Shaping a nanobody against a helix and its neighboring strands on a Fusarium oxidoreductase

A tyrosine is the landmark of this site, offering its broad ring from a helix that also carries an isoleucine and two glutamates. Nearby strands and loops add leucine, isoleucine and valine side chains. The target is an oxidoreductase from Fusarium, possibly just one domain of it, and the binder is a 115-residue nanobody, numbered sequentially along its chain. All structures here are computed, and every verdict on binding is a prediction drawn from the modelled interface, with nothing measured.

Target sequence: MSIFNGVALITGAASGIGRETAISFAREGCLRLILVDRDADKLKDTEKTINEMSKNREIQVIAIPTDISKEKDIENLYSTAVEKFGRIDYVVNGAG

Starting nanobody: QVQLQESGGGLVQPGGSLRLSCAASGSTFLIFFVGWYRQPPGKQREWVATIMPVDLAFYADSVKGRFAISRDNAKNTVYLQMNDLKPEDTAVYYCNAKLRGSSSWGQGTQVTVSS

In silico complex, binder last:
């Protein structure tokens, strides 16, 4: 199975390596992306960047602001991911 | 419908280690959001760690760096490795499995950290 047929979840996606990894996944053809970081504004910027660079592809990107030290945020992350995509196939931990 | 059985609790000295197990029956863990919770004496139940259906794990600040949650899908079991145990880790530890709004709890296993 191609690694780009699935759903990728990238933590730390608001900046640094996590942001660049998210952009690289989109560039290489991953069509379903979950972006996770506690900085909601920067996370939205990453989402916007991916949507702009991928306008002619049917990419689905969701940004889920999450404080990974808080259970409620983790539960929301999981429930939102399952509601949108039904699965998670690849995980990249971009958070320090 | 999933039934959970915790095990591995006991009495341990400060600085010691224990590994808790949460074994599932009646259904497979493959698609469940699984967490460990604990209830210290006289306190409310608090979250400890969670593992998603993939190998992505999250921890409460109080245990990060000391505890590790993992899953073995072949054995239908989730583990909590607890290292560098402290007296404040004393609690009944519960396993919880969630799927599509449904939630199942185990009976709990007692962990006591005492000299």
């Amino acid at each position: 199975m191609s690694i780009f047929n699935g759903v990728a979840l990238i933590t730390g996606a608001a900046s640094g390596i996590g942001r660049e990894t998210a952009i690289s996944f989109a560039r290489e053809g991953c069509l379903r992306l979950i972006l996770v970081d506690r900085d909601a504004d920067k996370l939205k910027d990453t989402e916007k960047t991916i949507n702009e660079m991928s306008k002619n592809r049917e990419i689905q990107v969701i940004a889920i602001p999450t404080d990974i030290s808080k259970e409620k945020d983790i539960e929301n992350l999981y429930s939102t991911a399952v509601e949108k995509f039904g699965r998670i196939d690849y995980v990249v931990n971009g958070a320090g | 419908q999933v039934q959970l059985q915790e095990s591995g609790g006991g009495l341990v000295q400060p600085g010691g280690s224990l590994r808790l197990s949460c074994a599932a029956s009646g259904s497979t863990f493959l698609i469940f959001f699984v967490g460990w919770y604990r209830q210290p004496p006289g306190k409310q139940r608090e979250w400890v760690a969670t593992i998603m259906p993939v190998d992505l794990a999250f921890y409460a600040d109080s245990v990060k760096g000391r505890f590790a949650i993992s899953r073995d899908n072949a054995k239908n079991t989730v583990y909590l490795q607890m290292n560098d145990l402290k007296p404040e880790d004393t609690a009944v530890y519960y396993c919880n499995a969630k799927l599509r709004g449904s939630s199942s709890w185990g009976q709990g296993t007692q962990v006591t950290v005492s000299s």

At the start, binder Phe33 in CDR1 lies against target Ile74, Glu75 and Tyr78 on the helix. Framework Tyr37 hydrogen bonds to target Glu71, framework Trp47 covers target Ser69 through Glu71, and Lys98 in CDR3 forms a salt bridge with target Glu75. CDR2 runs from the helix across to the strands. Each round changes the baseline, meaning the best nanobody so far.

Round 1 changes Ile31 to Leu in CDR1 and Leu56 to Val in CDR2, and the modelled interface deteriorates. Ile31 only grazes target Tyr78, while Leu56 rests on target Leu9 and Val91. A shorter valine may struggle to reach those strand residues, but the variant has no reliable pose to confirm it.

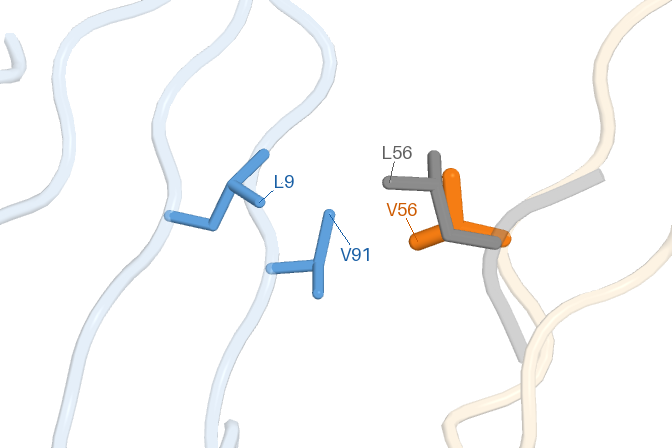
Leu56 to Val near target Leu9 and Val91, with the old side chain gray, the new one orange and target residues blue. Only one of the repeated predictions is pictured each time, with dashes for its possible hydrogen bonds; the discussion ignores those that don't recur across predictions.

Round 2 pairs Val54 to Phe with Leu56 to Met, both in CDR2, and is disfavored by the calculation. The original pair covers target Leu9, Ile88 and Val91. The replacements are still hydrophobic, so shape may be the trouble, though the binder cannot be placed with confidence.

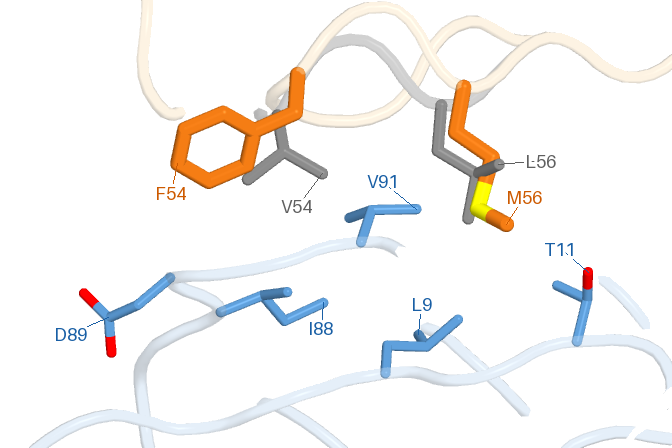
Val54 to Phe and Leu56 to Met near target Leu9, Ile88 and Val91.

In round 3, Thr50 to Arg and Tyr59 to Phe, also in CDR2, are computed to be unfavorable. Thr50 sits against target Ile74, and Tyr59 just brushes target Ile68 and Ser69. No dependable pose emerges, but a long, charged arginine seems a poor partner for an isoleucine.

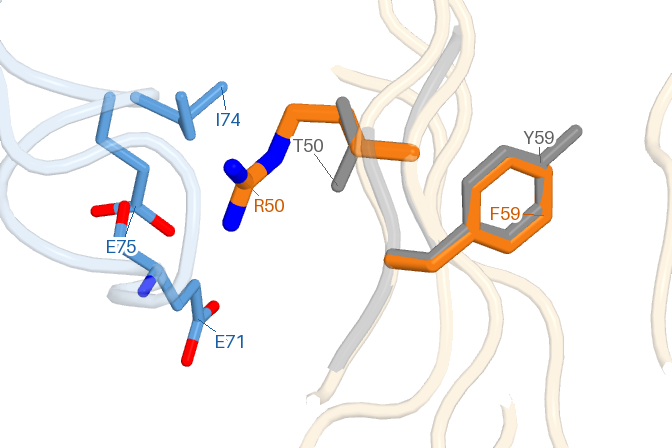
Thr50 to Arg and Tyr59 to Phe, overlaid on the earlier design's pose near target Glu71, Ile74 and Glu75.

Round 4 combines Phe33 to Met with Thr50 to Arg, and the modelled interface deteriorates. The change at 33 removes a ring spanning target Ile74, Glu75 and Tyr78. The pose is again uncertain, and arginine is the shared suspect in this round and the previous one, despite the target glutamates nearby.

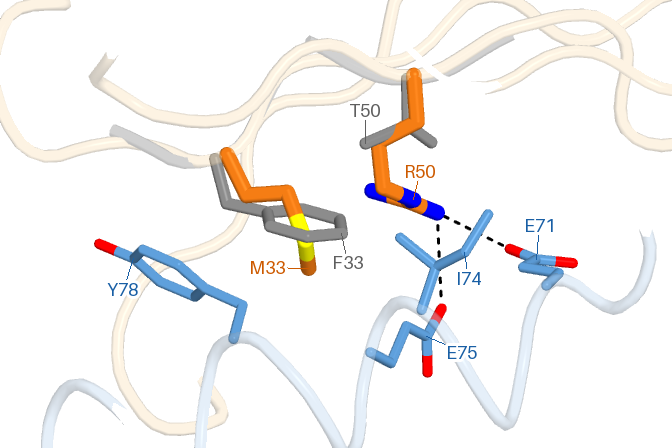
Phe33 to Met and Thr50 to Arg near target Ile74, Glu75 and Tyr78.

Round 5 brings Phe32 to Glu in CDR1 and Val54 to Leu, and the modelled interface improves greatly. Phe32 has no stable contact, whereas Glu32 lightly touches target Tyr78. Leu54 keeps the valine's contacts with target Ile88 and Val91 and adds Asp89 and Tyr90, although binder Leu56 loses target Leu9. The longer reach of leucine is a plausible explanation, but the two changes cannot be separated. Both enter the baseline.

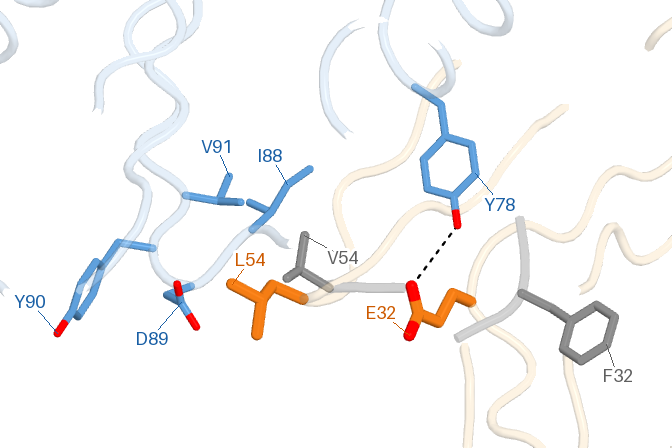
Val54 to Leu and Phe32 to Glu with target Tyr78 and Ile88 through Val91.

Round 6, Thr50 to Ile with Lys98 to Thr, is strongly disfavored by the calculation. Ile50 meets target Ile74 just as threonine does. Lys98 lies against target Glu75 in this baseline, and Thr98 loses that contact. Removing a long, positive side chain beside a glutamate may be the cost, though the bulkier Ile50 could contribute.

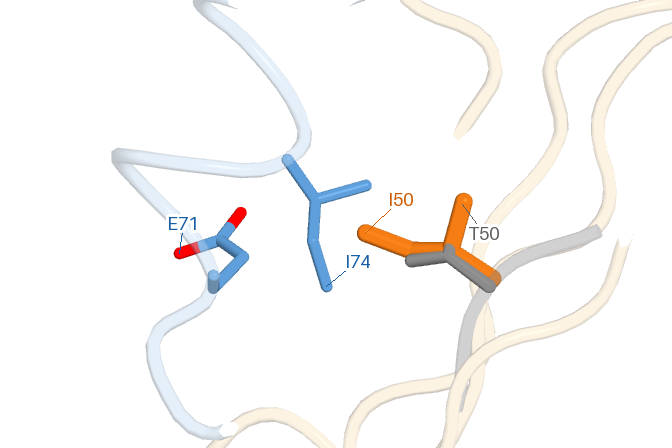
Thr50 to Ile near target Glu71 and Ile74.

With Pro53 to Phe and Phe58 to Met in CDR2, round 7 is computed to be highly unfavorable. Pro53 rests on target Tyr78, and Phe53 extends to Leu9, Ala81 and Ile88 as well. Met58 keeps the ring's partners, target Ile68 and Ile74. Other contacts appear too, but binder Leu54 loses target Asp89 and Tyr90. Replacing a rigid proline with a large ring may shift the loop, so touching more residues need not mean fitting better.

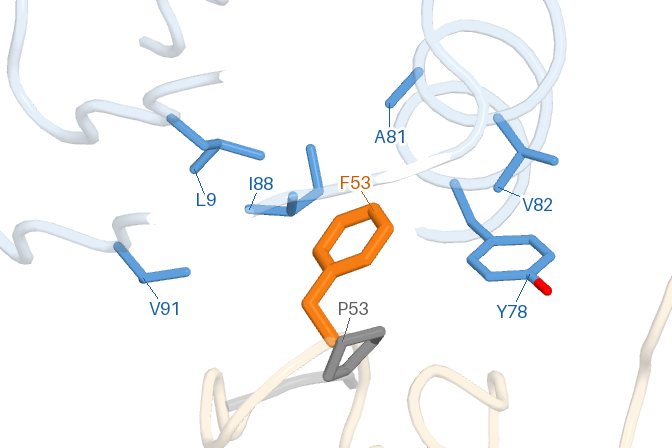
Phe in place of Pro53 among target Leu9, Tyr78, Ala81 and Ile88.

Round 8 changes Phe33 to Val and Leu54 to Phe, and the modelled interface deteriorates sharply. The small Val33 keeps target Tyr78 but gives up Ile74 and Glu75, while Phe54 loses target Tyr90. Both the helix and the strand side lose coverage, and either could matter.

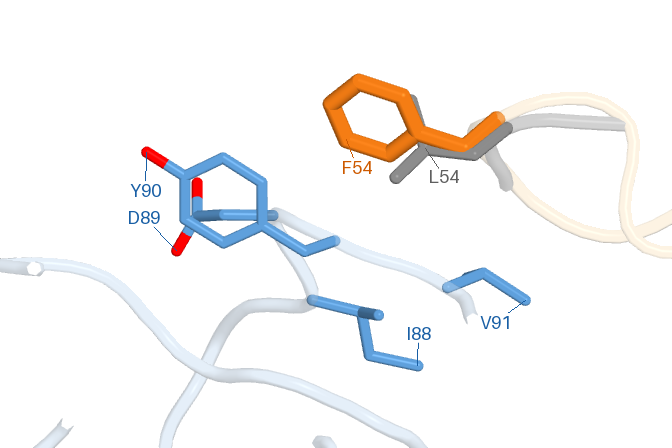
Leu54 to Phe beside target Ile88, Asp89, Tyr90 and Val91.

Round 9 makes Phe29 to Ser and Phe33 to Tyr in CDR1, plus Ser103 to Glu in CDR3, and the calculation favors the set. Positions 29 and 103 have no lasting target contact before or after. Tyr33 keeps only target Tyr78, but binder Glu32 settles onto that same ring, Met52 gains target Ile74, and Leu56 regains target Leu9. The benefit may come from this resettling of neighbors. All three changes carry forward.

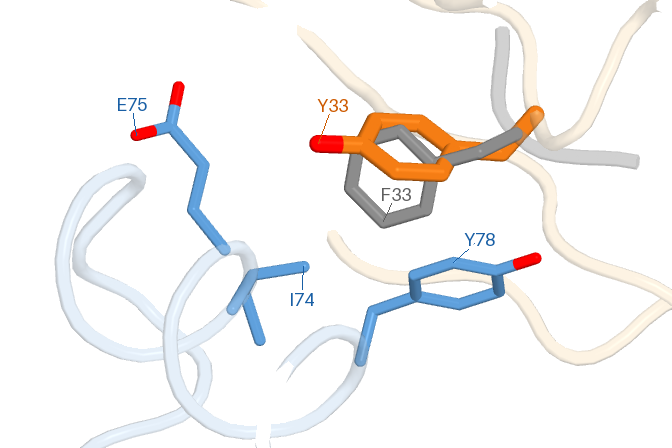
Phe33 to Tyr near target Ile74, Glu75 and Tyr78.

In round 10, Glu32 to Asn and Tyr59 to Trp are computed to be unfavorable. The shorter, neutral Asn32 only skims target Tyr78, and Trp59 stays as marginal as the tyrosine. Binder Tyr33 picks up target Ile74 and Lys98 closes on target Glu75, but Met52 loses Ile74. Glutamate's length may help it lie along the target ring.

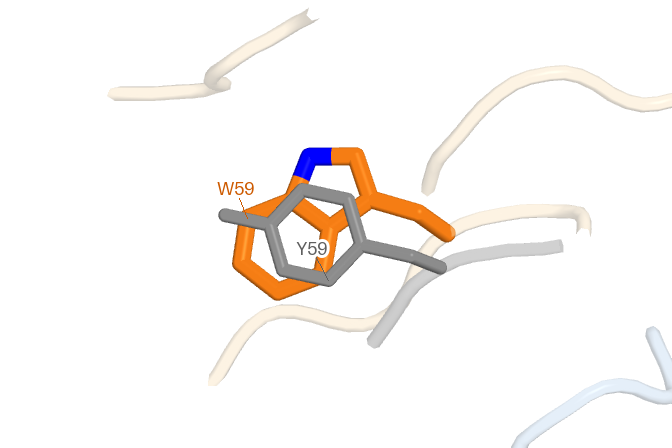
Tyr59 to Trp, with no target residue close enough to draw.

Round 11 takes Tyr59 to Gln and Lys98 to Asp, and the modelled interface deteriorates badly. Gln59 remains peripheral. Lys98 by now only brushes target Glu75, and Asp98 grazes target Tyr78 instead. Binder Glu32 loses its packing on Tyr78, and Met52 loses target Ile74. A negative charge near the acidic helix could be unsettling these neighbors.

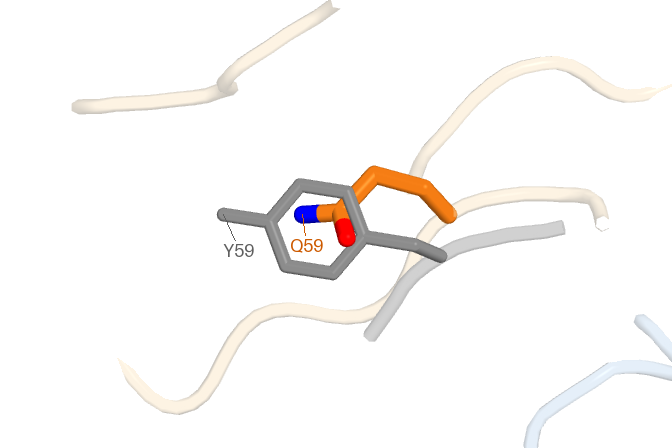
Tyr59 to Gln, with no target residue near enough to show.

For round 12, Tyr33 to Phe and Leu54 to Phe are heavily disfavored by the calculation. Phe33 adds target Glu75 to Tyr78, but Phe54 holds only target Ile88, dropping Asp89, Tyr90 and Val91. Binder Leu56 also loses target Leu9. A flat, rigid ring seems less able than leucine to follow this surface.

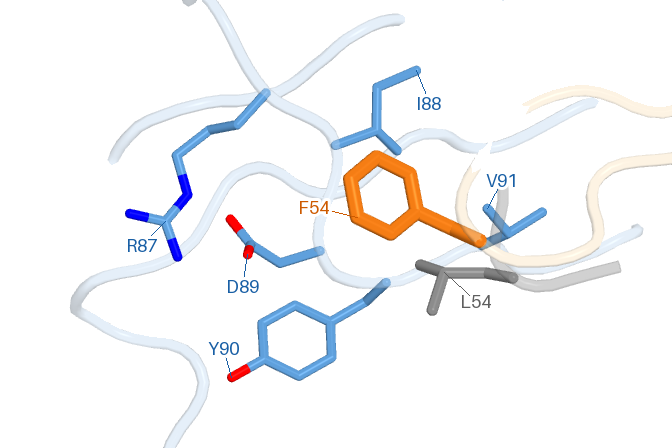
Leu54 to Phe alongside target Arg87 through Val91.

Round 13 changes Glu32 to Ile, Met52 to Leu and Phe58 to Leu, and is computed to be very unfavorable. In the baseline these binder residues together cover target Ile68, Ile74 and Tyr78. The variant lacks a trustworthy pose, so contacts cannot tell us which change is responsible.

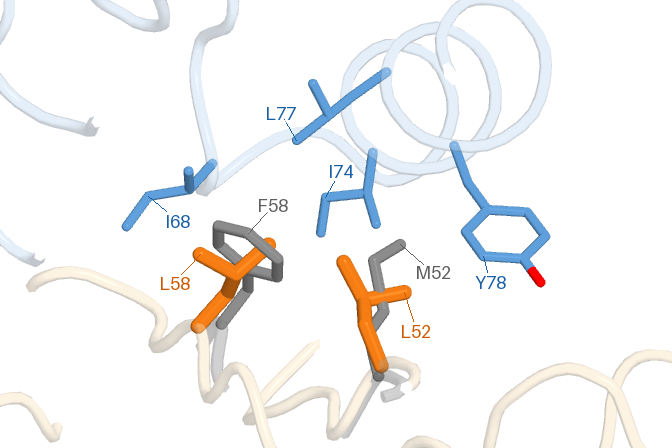
Phe58 to Leu and Met52 to Leu near target Ile68, Ile74, Leu77 and Tyr78.

Round 14 combines Leu54 to Phe, Phe58 to Leu and Tyr59 to His, and the modelled interface deteriorates steeply. These changes alter the contact with target Ile88 through Val91 and the cover over target Ile68 and Ile74. There is no credible pose, though both Phe54 and Leu58 have appeared in other disfavored variants.

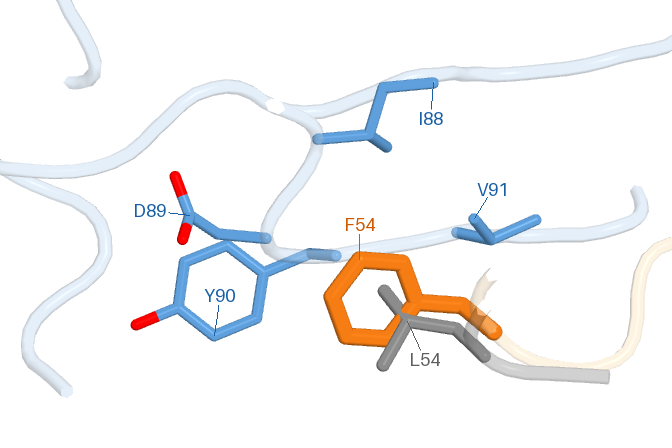
Leu54 to Phe near target Ile88 through Val91.

The calculation disfavors round 15, Glu32 to Tyr with Tyr59 to Trp. Tyr32 makes only glancing contact with target Tyr78, and Trp59 gains nothing. Binder Tyr33 adds target Ile74 and a hydrogen bond to the Glu75 backbone, and Lys98 meets Glu75, but Met52 loses Ile74. This resembles round 10, so either the shared tryptophan or the missing glutamate could be responsible.

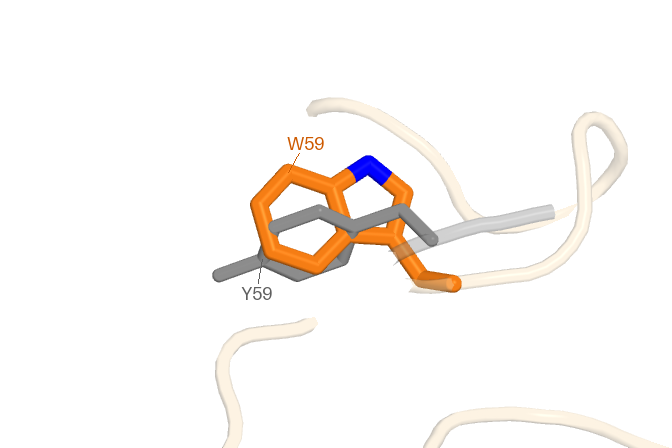
Tyr59 to Trp, with no target residue within drawing range.

Round 16 changes Met52 to Leu and Leu56 to Met, and the modelled interface improves. Leu52 keeps target Ile74 and Tyr78, while Met56 adds target Ile88 to Leu9 and Val91. A flexible methionine may spread better over this hydrophobic patch. Each change appeared earlier in a disfavored combination, so the accompanying residues evidently matter. Both join the baseline.

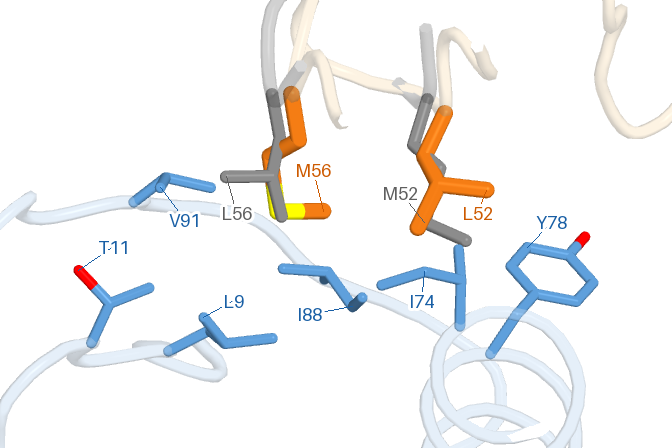
Leu56 to Met and Met52 to Leu with target Leu9, Ile74, Tyr78, Ile88 and Val91.

Round 17 returns Tyr33 to Phe and Leu54 to Val, a pair computed to be strongly unfavorable. Phe33 regains target Glu75, but Val54 falls short of target Asp89 and Tyr90, and binder Thr50 and Leu52 both lose target Ile74. That supports the value of leucine's reach, without separating it from the loss of the tyrosine hydroxyl.

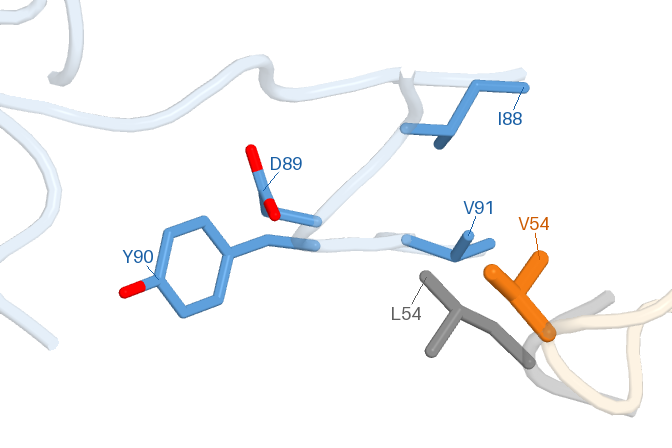
Leu54 to Val beside target Ile88, Asp89, Tyr90 and Val91.

The best design overall comes from round 16. Its interface is confidently predicted and computed to be far more favorable than the starting one. It carries Ser29, Glu32, Tyr33, Leu52, Leu54, Met56 and Glu103.

Final nanobody: QVQLQESGGGLVQPGGSLRLSCAASGSTSLIEYVGWYRQPPGKQREWVATILPLDMAFYADSVKGRFAISRDNAKNTVYLQMNDLKPEDTAVYYCNAKLRGSESWGQGTQVTVSS

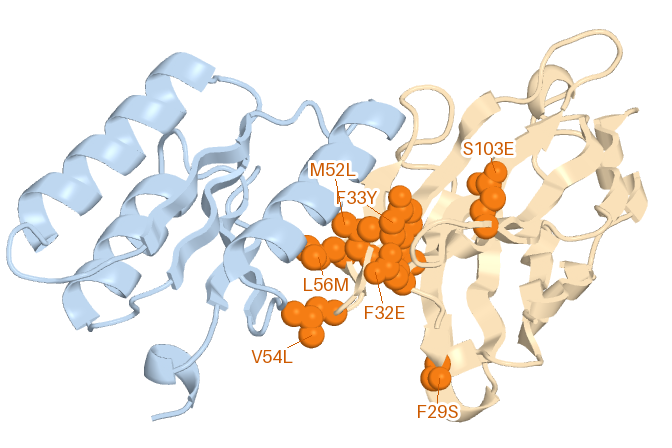
The whole final complex, with the target pale blue, the binder pale orange and side chains that differ from the start as orange spheres.

For this target, the predictions favor surrounding its Tyr78 with binder Glu32, which both packs and hydrogen bonds, plus Tyr33, Leu52 and Pro53. Target Ile68 and Ile74 suit a ring at binder 58, with a compact Thr50 and Leu52 also meeting Ile74. On the strand side, the favored arrangement is Leu54 along target Ile88 through Val91 and a flexible Met56 across Leu9, Ile88 and Val91. Framework Tyr37 and Trp47 hold target Glu71 throughout the comparison of start and finish, but were never varied.

The predictions argue against phenylalanine at binder 53 or 54, a return to valine at 54, arginine at 50, and replacing Phe58 or putting threonine or aspartate at 98. No variant with a change at 59 was favored either. Since every round changed several residues, these preferences are inferences from combinations.